Interviewer: How does a minibinder cover a patch of methionines, aliphatic side chains and tryptophans while accommodating the polar groups among them? Our target is an AraC family ligand binding domain-containing protein from Actinomycetes.

Target sequence: MFQALKVSDEMRPVLTAMLDALGEPPQVLTTDSPHPLVVHRIMGQITFVAAGTGLASLAGQAVELNPGDLFIMSPNCEHAFRCQRDALELRHWHWPQSLLQTDRIVLVEAFDIEAPR

Starting binder: MKLLAPWEKQAKEAIKEYKKAKKSGDKKKAKKALKNAVRKVKRYLEAGELLHSIHEIMGPPMDDVKEEVDEFLSKKEKYKKIRDELKELRKQ

Backbone model:
């Protein structure tokens, strides 16, 4: 399950500062970047689109990625991200962060986001 | 970790600067400080609501966030009243 929100221009710097304090590095995707379908069994995740455009699959639903988009994903929400062109900058926060290296399952290594379900 | 503390600190500082400017009698400075205080209180409330929303949508408990969300919720109505009072003063 996921919920989508739009972050106002005024709040984008606030959210970015909070994410910086959390210490997870930005993810920058290009058109050549892999787009695996991933799931976390225990962790929740937010993903904020800081710059660029792209496409996501969130819980099997194709979703456009535009700057200011914020997605809040419960555990077991399958997700994949693909850059549309040039670069897509994503900011993530996982919790608990102690599981970042162990609670990640790649379901499909090259996932076709545009395929309907 | 205290994700909301910087924003609450800025809100408190902005309120103090408004009260100081108002007491000084400098109406132009007080009006500018009032606008800033409204903005900073609103920003704190929005940041807290965002963190609260993330916590509410999540499945399992988030131990490192729960305490901070509870603390925000205990202060939320106070800051909403302050925001609304400052907005009314800004109209004058």
């Amino acid at each position: 399950m996921f919920q989508a929100l739009k972050v106002s221009d005024e709040m984008r710097p606030v959210l970015t500062a909070m994410l910086d304090a959390l210490g997870e590095p930005p993810q920058v995707l290009t058109t050549d970047s892999p787009h695996p379908l991933v799931v976390h069994r225990i962790m929740g995740q937010i993903t904020f689109v800081a710059a660029g455009t792209g496409l996501a699959s969130l819980a099997g639903q194709a979703v456009e990625l535009n700057p200011g988009d914020l997605f809040i994903m419960s555990p077991n929400c399958e997700h994949a991200f693909r850059c549309q062109r040039d670069a897509l900058e994503l900011r993530h926060w996982h919790w608990p962060q102690s599981l970042l290296q162990t609670d990640r399952i790649v379901l499909v290594e090259a996932f076709d986001i545009e395929a309907p379900r | 970790m205290k994700l909301l503390a910087p924003w609450e600190k800025q809100a408190k500082e902005a309120i103090k600067e408004y009260k100081k400017a108002k007491k000084s009698g400098d109406k132009k400075k007080a009006k500018k400080a009032l606008k800033n205080a409204v903005r900073k209180v609103k920003r704190y409330l929005e940041a807290g609501e965002l963190l609260h929303s993330i916590h509410e949508i999540m499945g399992p408990p988030m131990d490192d966030v729960k305490e901070e969300v509870d603390e925000f919720l205990s202060k939320k109505e106070k800051y909403k009243k302050i925001r609304d009072e400052l907005k009314e003063l800004r109209k004058q």

Designer: The structures and binding effects here are all computed, and would need experiments to confirm them.

Interviewer: Take each mutant against the best so far, the parent sequence. In binder helix 2, Arg39 grazes target Glu10, and Ile57 rests on target Gln3 and Ile72. Is binding lost with R39Y plus I57L?

Designer: Yes, predicted binding declines. Leu57 keeps the same partners, while Tyr39 has no stable contact. Neither mutation can be blamed alone.

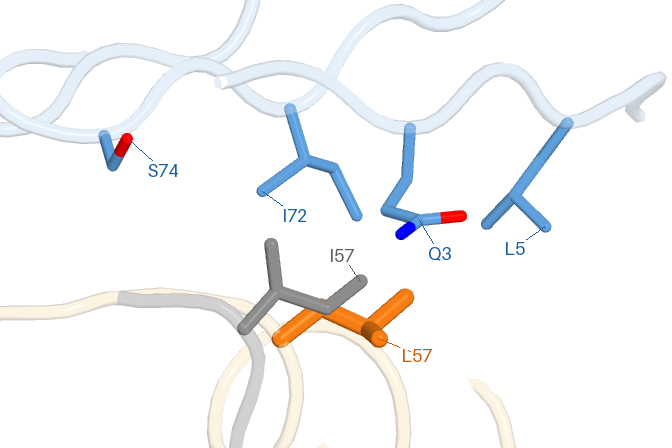
I57L beside target Gln3 and Ile72, with the old side chain gray, the new one orange and target residues blue. Throughout, dashed lines are the polar contacts of just the one model drawn; the description keeps to bonds found in a majority of the models.

Interviewer: Val69, in binder helix 3, makes no lasting target contact. V69I would impair recognition: true?

Designer: Not true; modelled recognition improves, and V69I joins the parent sequence. Ile69 also stays off the target. Binder Leu51 gains target Met18, but the contacts offer no direct explanation.

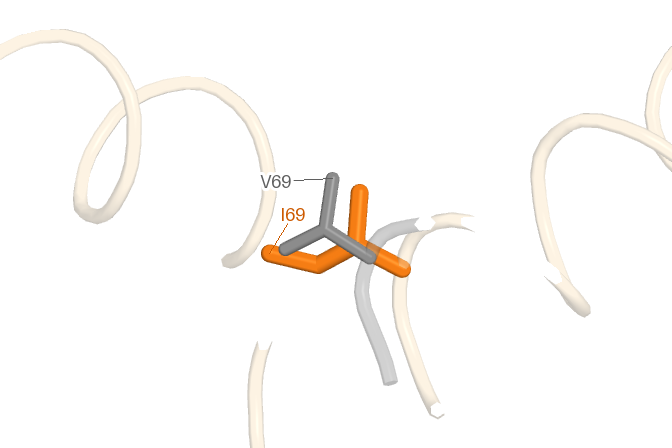
V69I, with no target residue near enough to draw.

Interviewer: Binder Arg43, in helix 2, lies against target Val14. What's the effect of R43Q?

Designer: Negative, and strongly so in the prediction. Gln43 still meets Val14, so the contacts leave this drop unexplained.

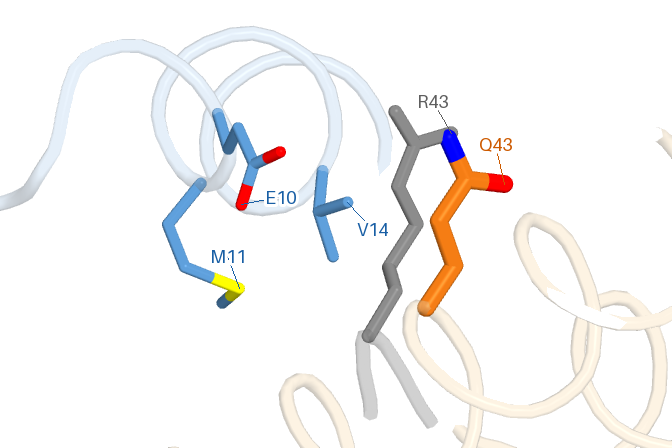
R43Q beside target Glu10, Met11 and Val14.

Interviewer: Ile54, in binder helix 2, nestles among target Ile46, Ile72 and Trp93. What's the verdict on I54H?

Designer: Unfavourable, with far weaker predicted binding and no reliable placement of the binder. A polar imidazole probably suits this greasy cluster poorly.

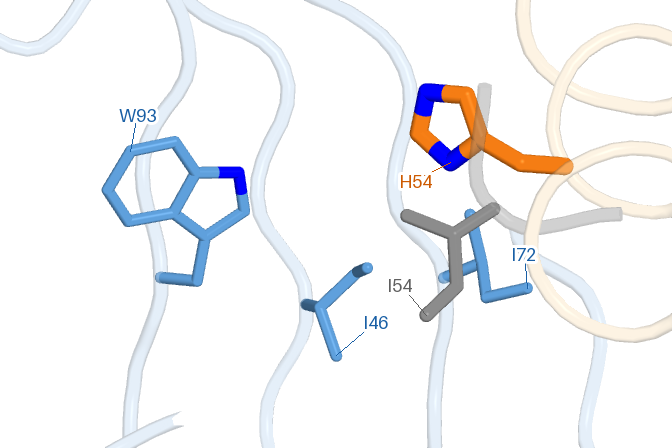
I54H with target Ile46, Ile72 and Trp93.

Interviewer: Neighbouring Ser53 just brushes target Ile72. Does S53I make the binder stick better?

Designer: No, computed binding is much worse. Ile53 only skims target Leu5, so the added bulk seems to buy little, though that hardly explains so large a loss.

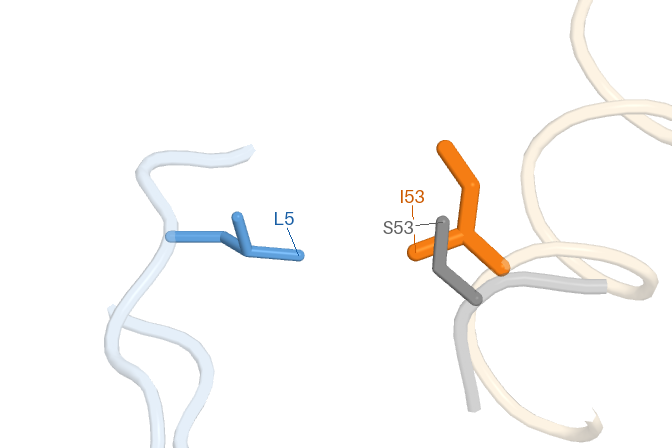
S53I beside target Leu5.

Interviewer: Trp7, in binder helix 1, covers target Val14 and Ala17. Met58, in binder helix 2, touches target Gly44, Gln45, Ile46, Trp93 and Trp95. Is binding lost with W7D plus M58N?

Designer: Yes, predicted binding falls sharply. Asp7 scarcely reaches Val14. Asn58 meets target Ile72 and Trp95 and hydrogen-bonds to the Met73 backbone, while binder Ile54 loses Ile72. Reduced nonpolar coverage is a plausible cause, from either mutation or both.

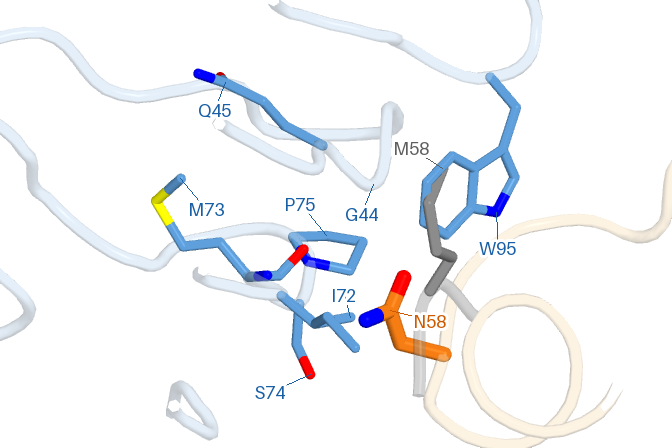
M58N with target Ile72, Met73 and Trp95.

Interviewer: In binder helix 2, Arg43 touches target Val14 and Glu46 touches target Met11. R43Q with E46F would impair recognition: true?

Designer: Not true; recognition is expected to improve, and both are kept. Gln43 retains Val14, and Phe46 spans target Val7, Met11 and Val14. Binder Lys42 gains a salt bridge to target Glu10, though some packing elsewhere is lost. Since R43Q alone hurts, the credit goes to E46F, probably for covering nonpolar surface and removing a negative charge near Glu10.

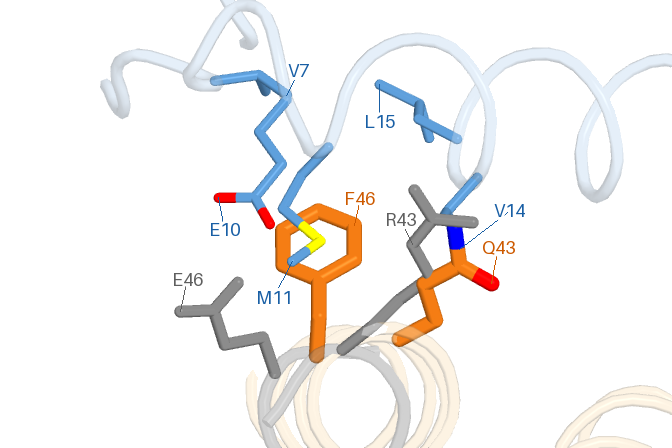
E46F and R43Q with target Val7, Glu10, Met11 and Val14.

Interviewer: Binder Trp7 now covers target Val14, Ala17 and Met18, while binder Lys42 makes that bridge and touches target Met11. The effect of W7Y plus K42E?

Designer: Negative, by a large predicted margin. Tyr7 keeps Val14 and Met18 and hydrogen-bonds to the Val14 backbone, but Glu42 faces the like-charged Glu10. Repulsion is a likely contributor, although this pair doesn't isolate it.

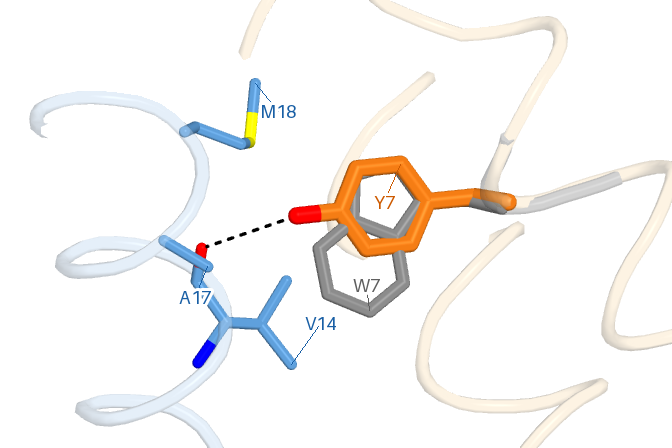
W7Y beside target Val14, Ala17 and Met18.

Interviewer: Leu51, in binder helix 2, leans on target Trp93. Your verdict on L51G?

Designer: Unfavourable, with weaker modelled binding. Gly51 holds no contact, and the surrounding packing rearranges. Glycine probably costs both coverage of the indole and helix stability.

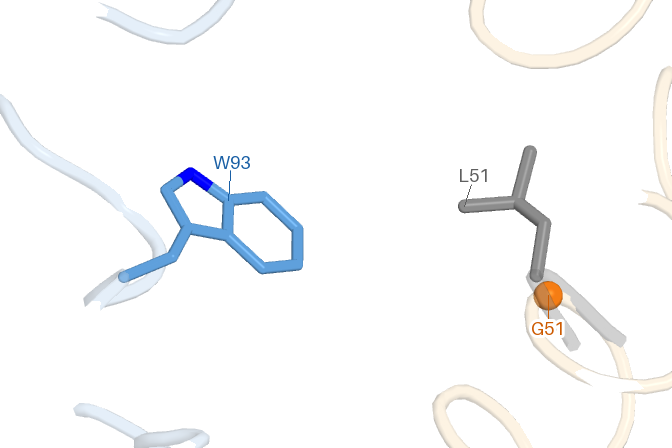
L51G beside target Trp93.

Interviewer: Binder Ile54 sits against target Ile46 and Ile72, and Asp64, in a binder loop, grazes target Trp95. Does I54F with D64F bind better?

Designer: No, the prediction is much worse. Phe54 keeps both partners and Phe64 reaches target Trp93 and Trp95, but binder Leu51 loses Trp93. Either ring might crowd the interface, though the contacts don't establish that.

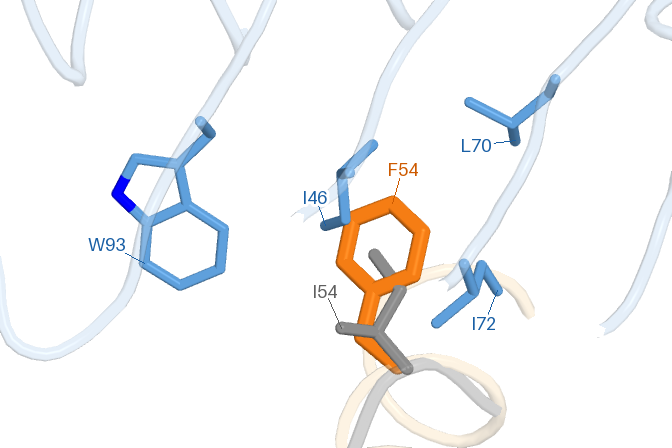
I54F with target Ile46, Leu70, Ile72 and Trp93.

Interviewer: Back to binder Ile57, against target Gln3 and Ile72. Is binding lost with I57Q?

Designer: No, it's predicted to be preserved. Gln57 keeps Ile72 and hydrogen-bonds with target Ser74, perhaps only offsetting lost packing and the cost of shedding water. The parent sequence retains isoleucine.

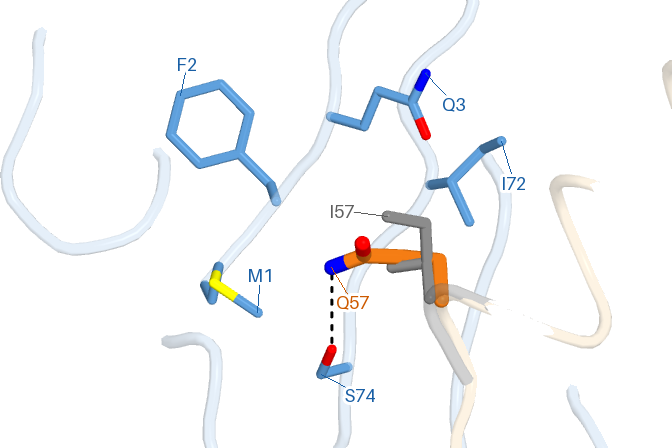
I57Q with target Gln3, Ile72 and Ser74.

Interviewer: In the binder's loops, Met1 touches target Trp95, and Met62 touches target Trp93 and Trp95. M1F plus M62L would impair recognition: true?

Designer: Not true; computed recognition stays about steady, and neither is adopted. Phe1 lies on target Leu22 and Leu62 keeps both tryptophans, which suggests an even exchange of nonpolar contacts.

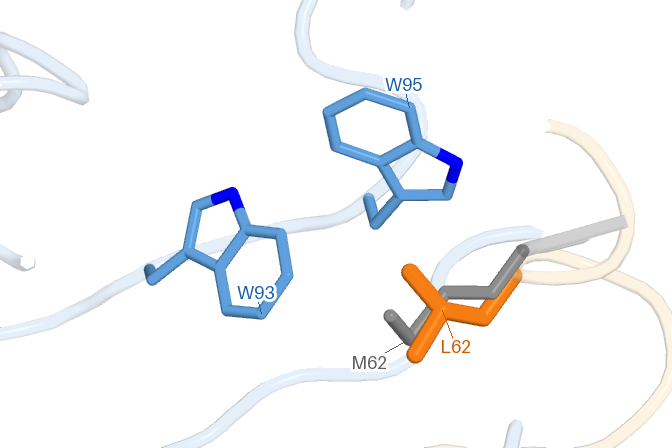
M62L beside target Trp93 and Trp95.

Interviewer: Binder Ser53 now has no stable contact, and binder Met58 meets target Gly44, Gln45 and Trp95. A verdict on S53E plus M58S?

Designer: Positive, as modelled, and both carry forward. Glu53 reaches target Leu5, Ser58 keeps Trp95, and binder Pro60 gains target Pro75. A smaller residue at 58 may let the adjoining loop settle, but the contributions can't be separated.

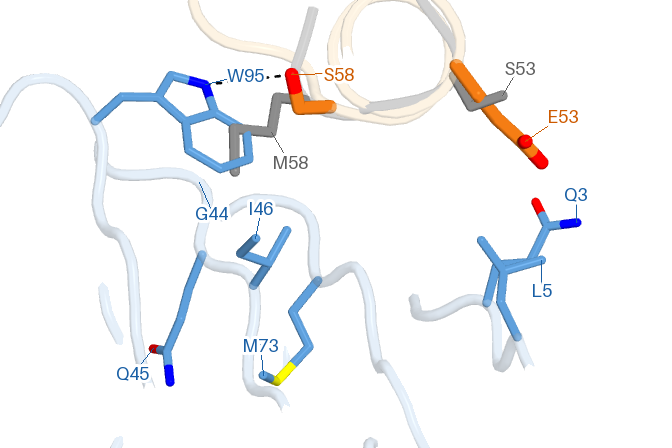
M58S and S53E with target Leu5, Gly44 and Trp95.

Interviewer: Val65, in the binder loop, only brushes target Trp93. What's the verdict on V65F?

Designer: Neutral; predicted binding is essentially unchanged, so valine stays. Phe65 and binder Ile54 both engage Trp93, while binder Pro60 loses target Pro75. These changes may cancel.

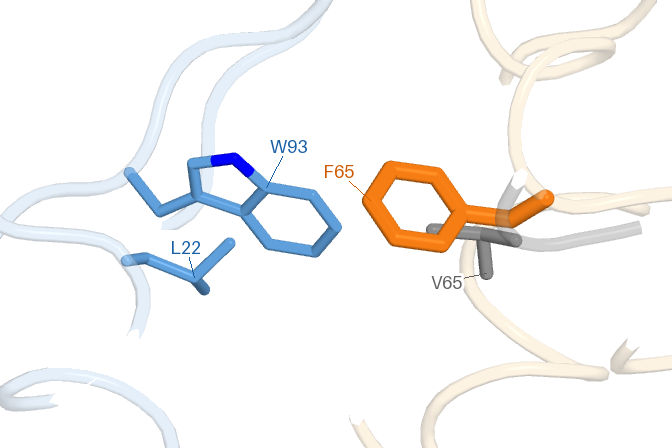
V65F beside target Leu22 and Trp93.

Interviewer: Leu3, in the binder's opening loop, contacts target Leu22, and Ala47, in binder helix 2, contacts target Met18. Does L3I with A47E stick better?

Designer: No, expected binding is far worse, and this mutant has no dependable bound arrangement. Burying a carboxylate against Met18 is a plausible cause, but Ile3 may contribute.

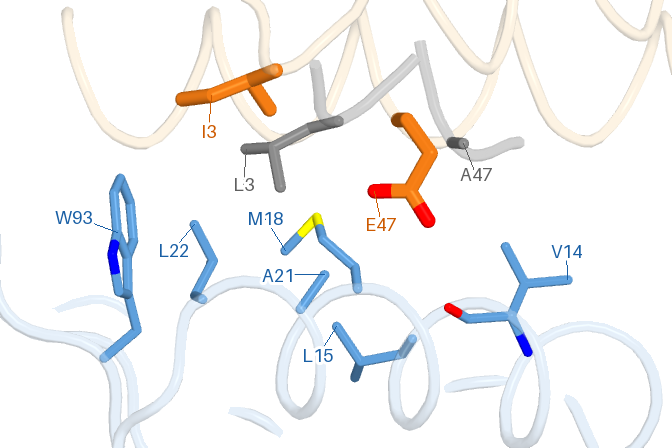
A47E and L3I with target Met18 and Leu22.

Interviewer: Binder Pro60, in the loop after helix 2, rests on target Pro75 and Trp95. Is binding lost with P60V?

Designer: No, the prediction is a gain, and P60V is kept. Val60 holds both partners, adds target Gly44 and makes a backbone hydrogen bond to Trp95. Binder Ser58 gains another to target Ser74. Replacing proline frees a backbone NH and relaxes the loop, which probably permits this pairing.

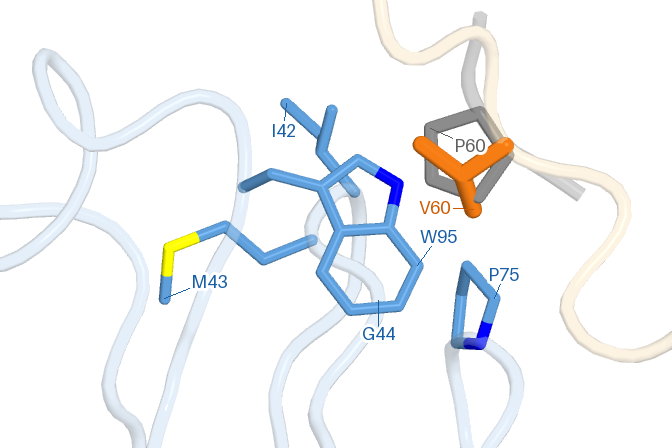
P60V with target Gly44, Pro75 and Trp95.

Interviewer: Leu4, in binder helix 1, skims target Met18, and binder Phe46 covers target Val7, Met11 and Val14. L4D plus F46M would impair recognition: true?

Designer: True, modelled recognition suffers badly. Asp4 holds no contact, and Met46 touches target Glu10 and Met11 but neither valine. Binder Lys42, Ala47 and Val60 also lose packing. Removing the ring probably matters, though L4D could share the blame.

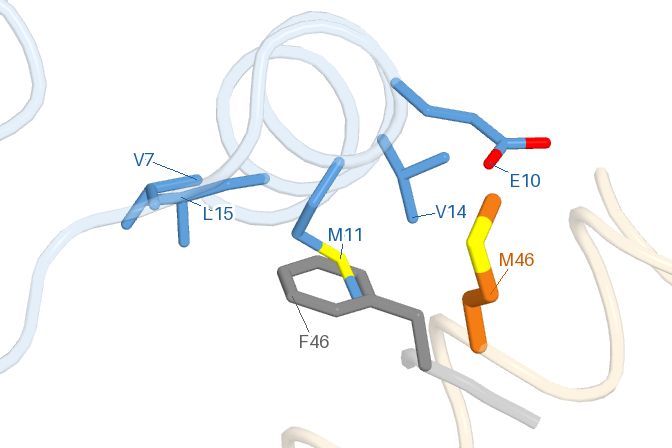
F46M with target Val7, Glu10, Met11 and Val14.

Interviewer: Which design is best overall?

Designer: The one carrying R43Q, E46F, S53E, M58S, P60V and V69I. It is predicted to bind far better than the start, with a confidently modelled interface.

Final binder: MKLLAPWEKQAKEAIKEYKKAKKSGDKKKAKKALKNAVRKVKQYLFAGELLHEIHEISGVPMDDVKEEIDEFLSKKEKYKKIRDELKELRKQ

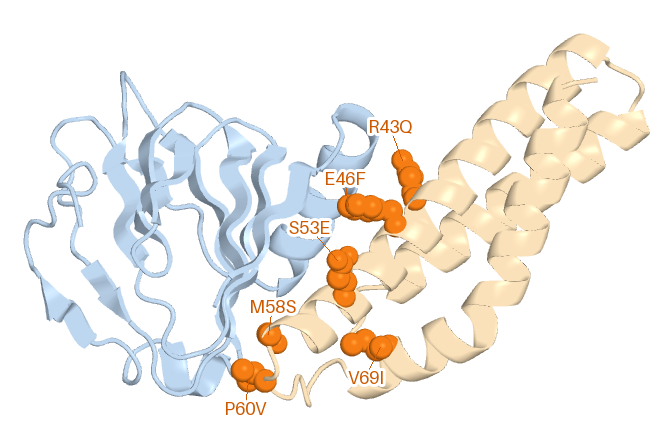
The final complex, with the target pale blue, the binder pale orange and side chains that differ from the start as orange spheres.

Interviewer: So what does this target want from a binder?

Designer: The predictions favor fitted nonpolar coverage. Around target Met11, Val14 and Met18, that means aromatic Phe46 and Trp7 and small Ala47 on the binder, with Lys42 offering a positive charge to target Glu10. Over the target's strands, they favor aliphatic side chains at binder positions 51 and 54, isoleucine or glutamine at 57, and methionine or leucine at 62 against the tryptophans. Binder Ser58, introduced alongside Glu53, and Val60 supply backbone hydrogen bonds.

They disfavor histidine at binder position 54, glycine at 51, isoleucine at 53, and Gln43 without Phe46. Paired mutations also suggest avoiding acids that face target Glu10 or the nonpolar helix surface, and extra aromatic bulk near the target's tryptophans brings no predicted gain.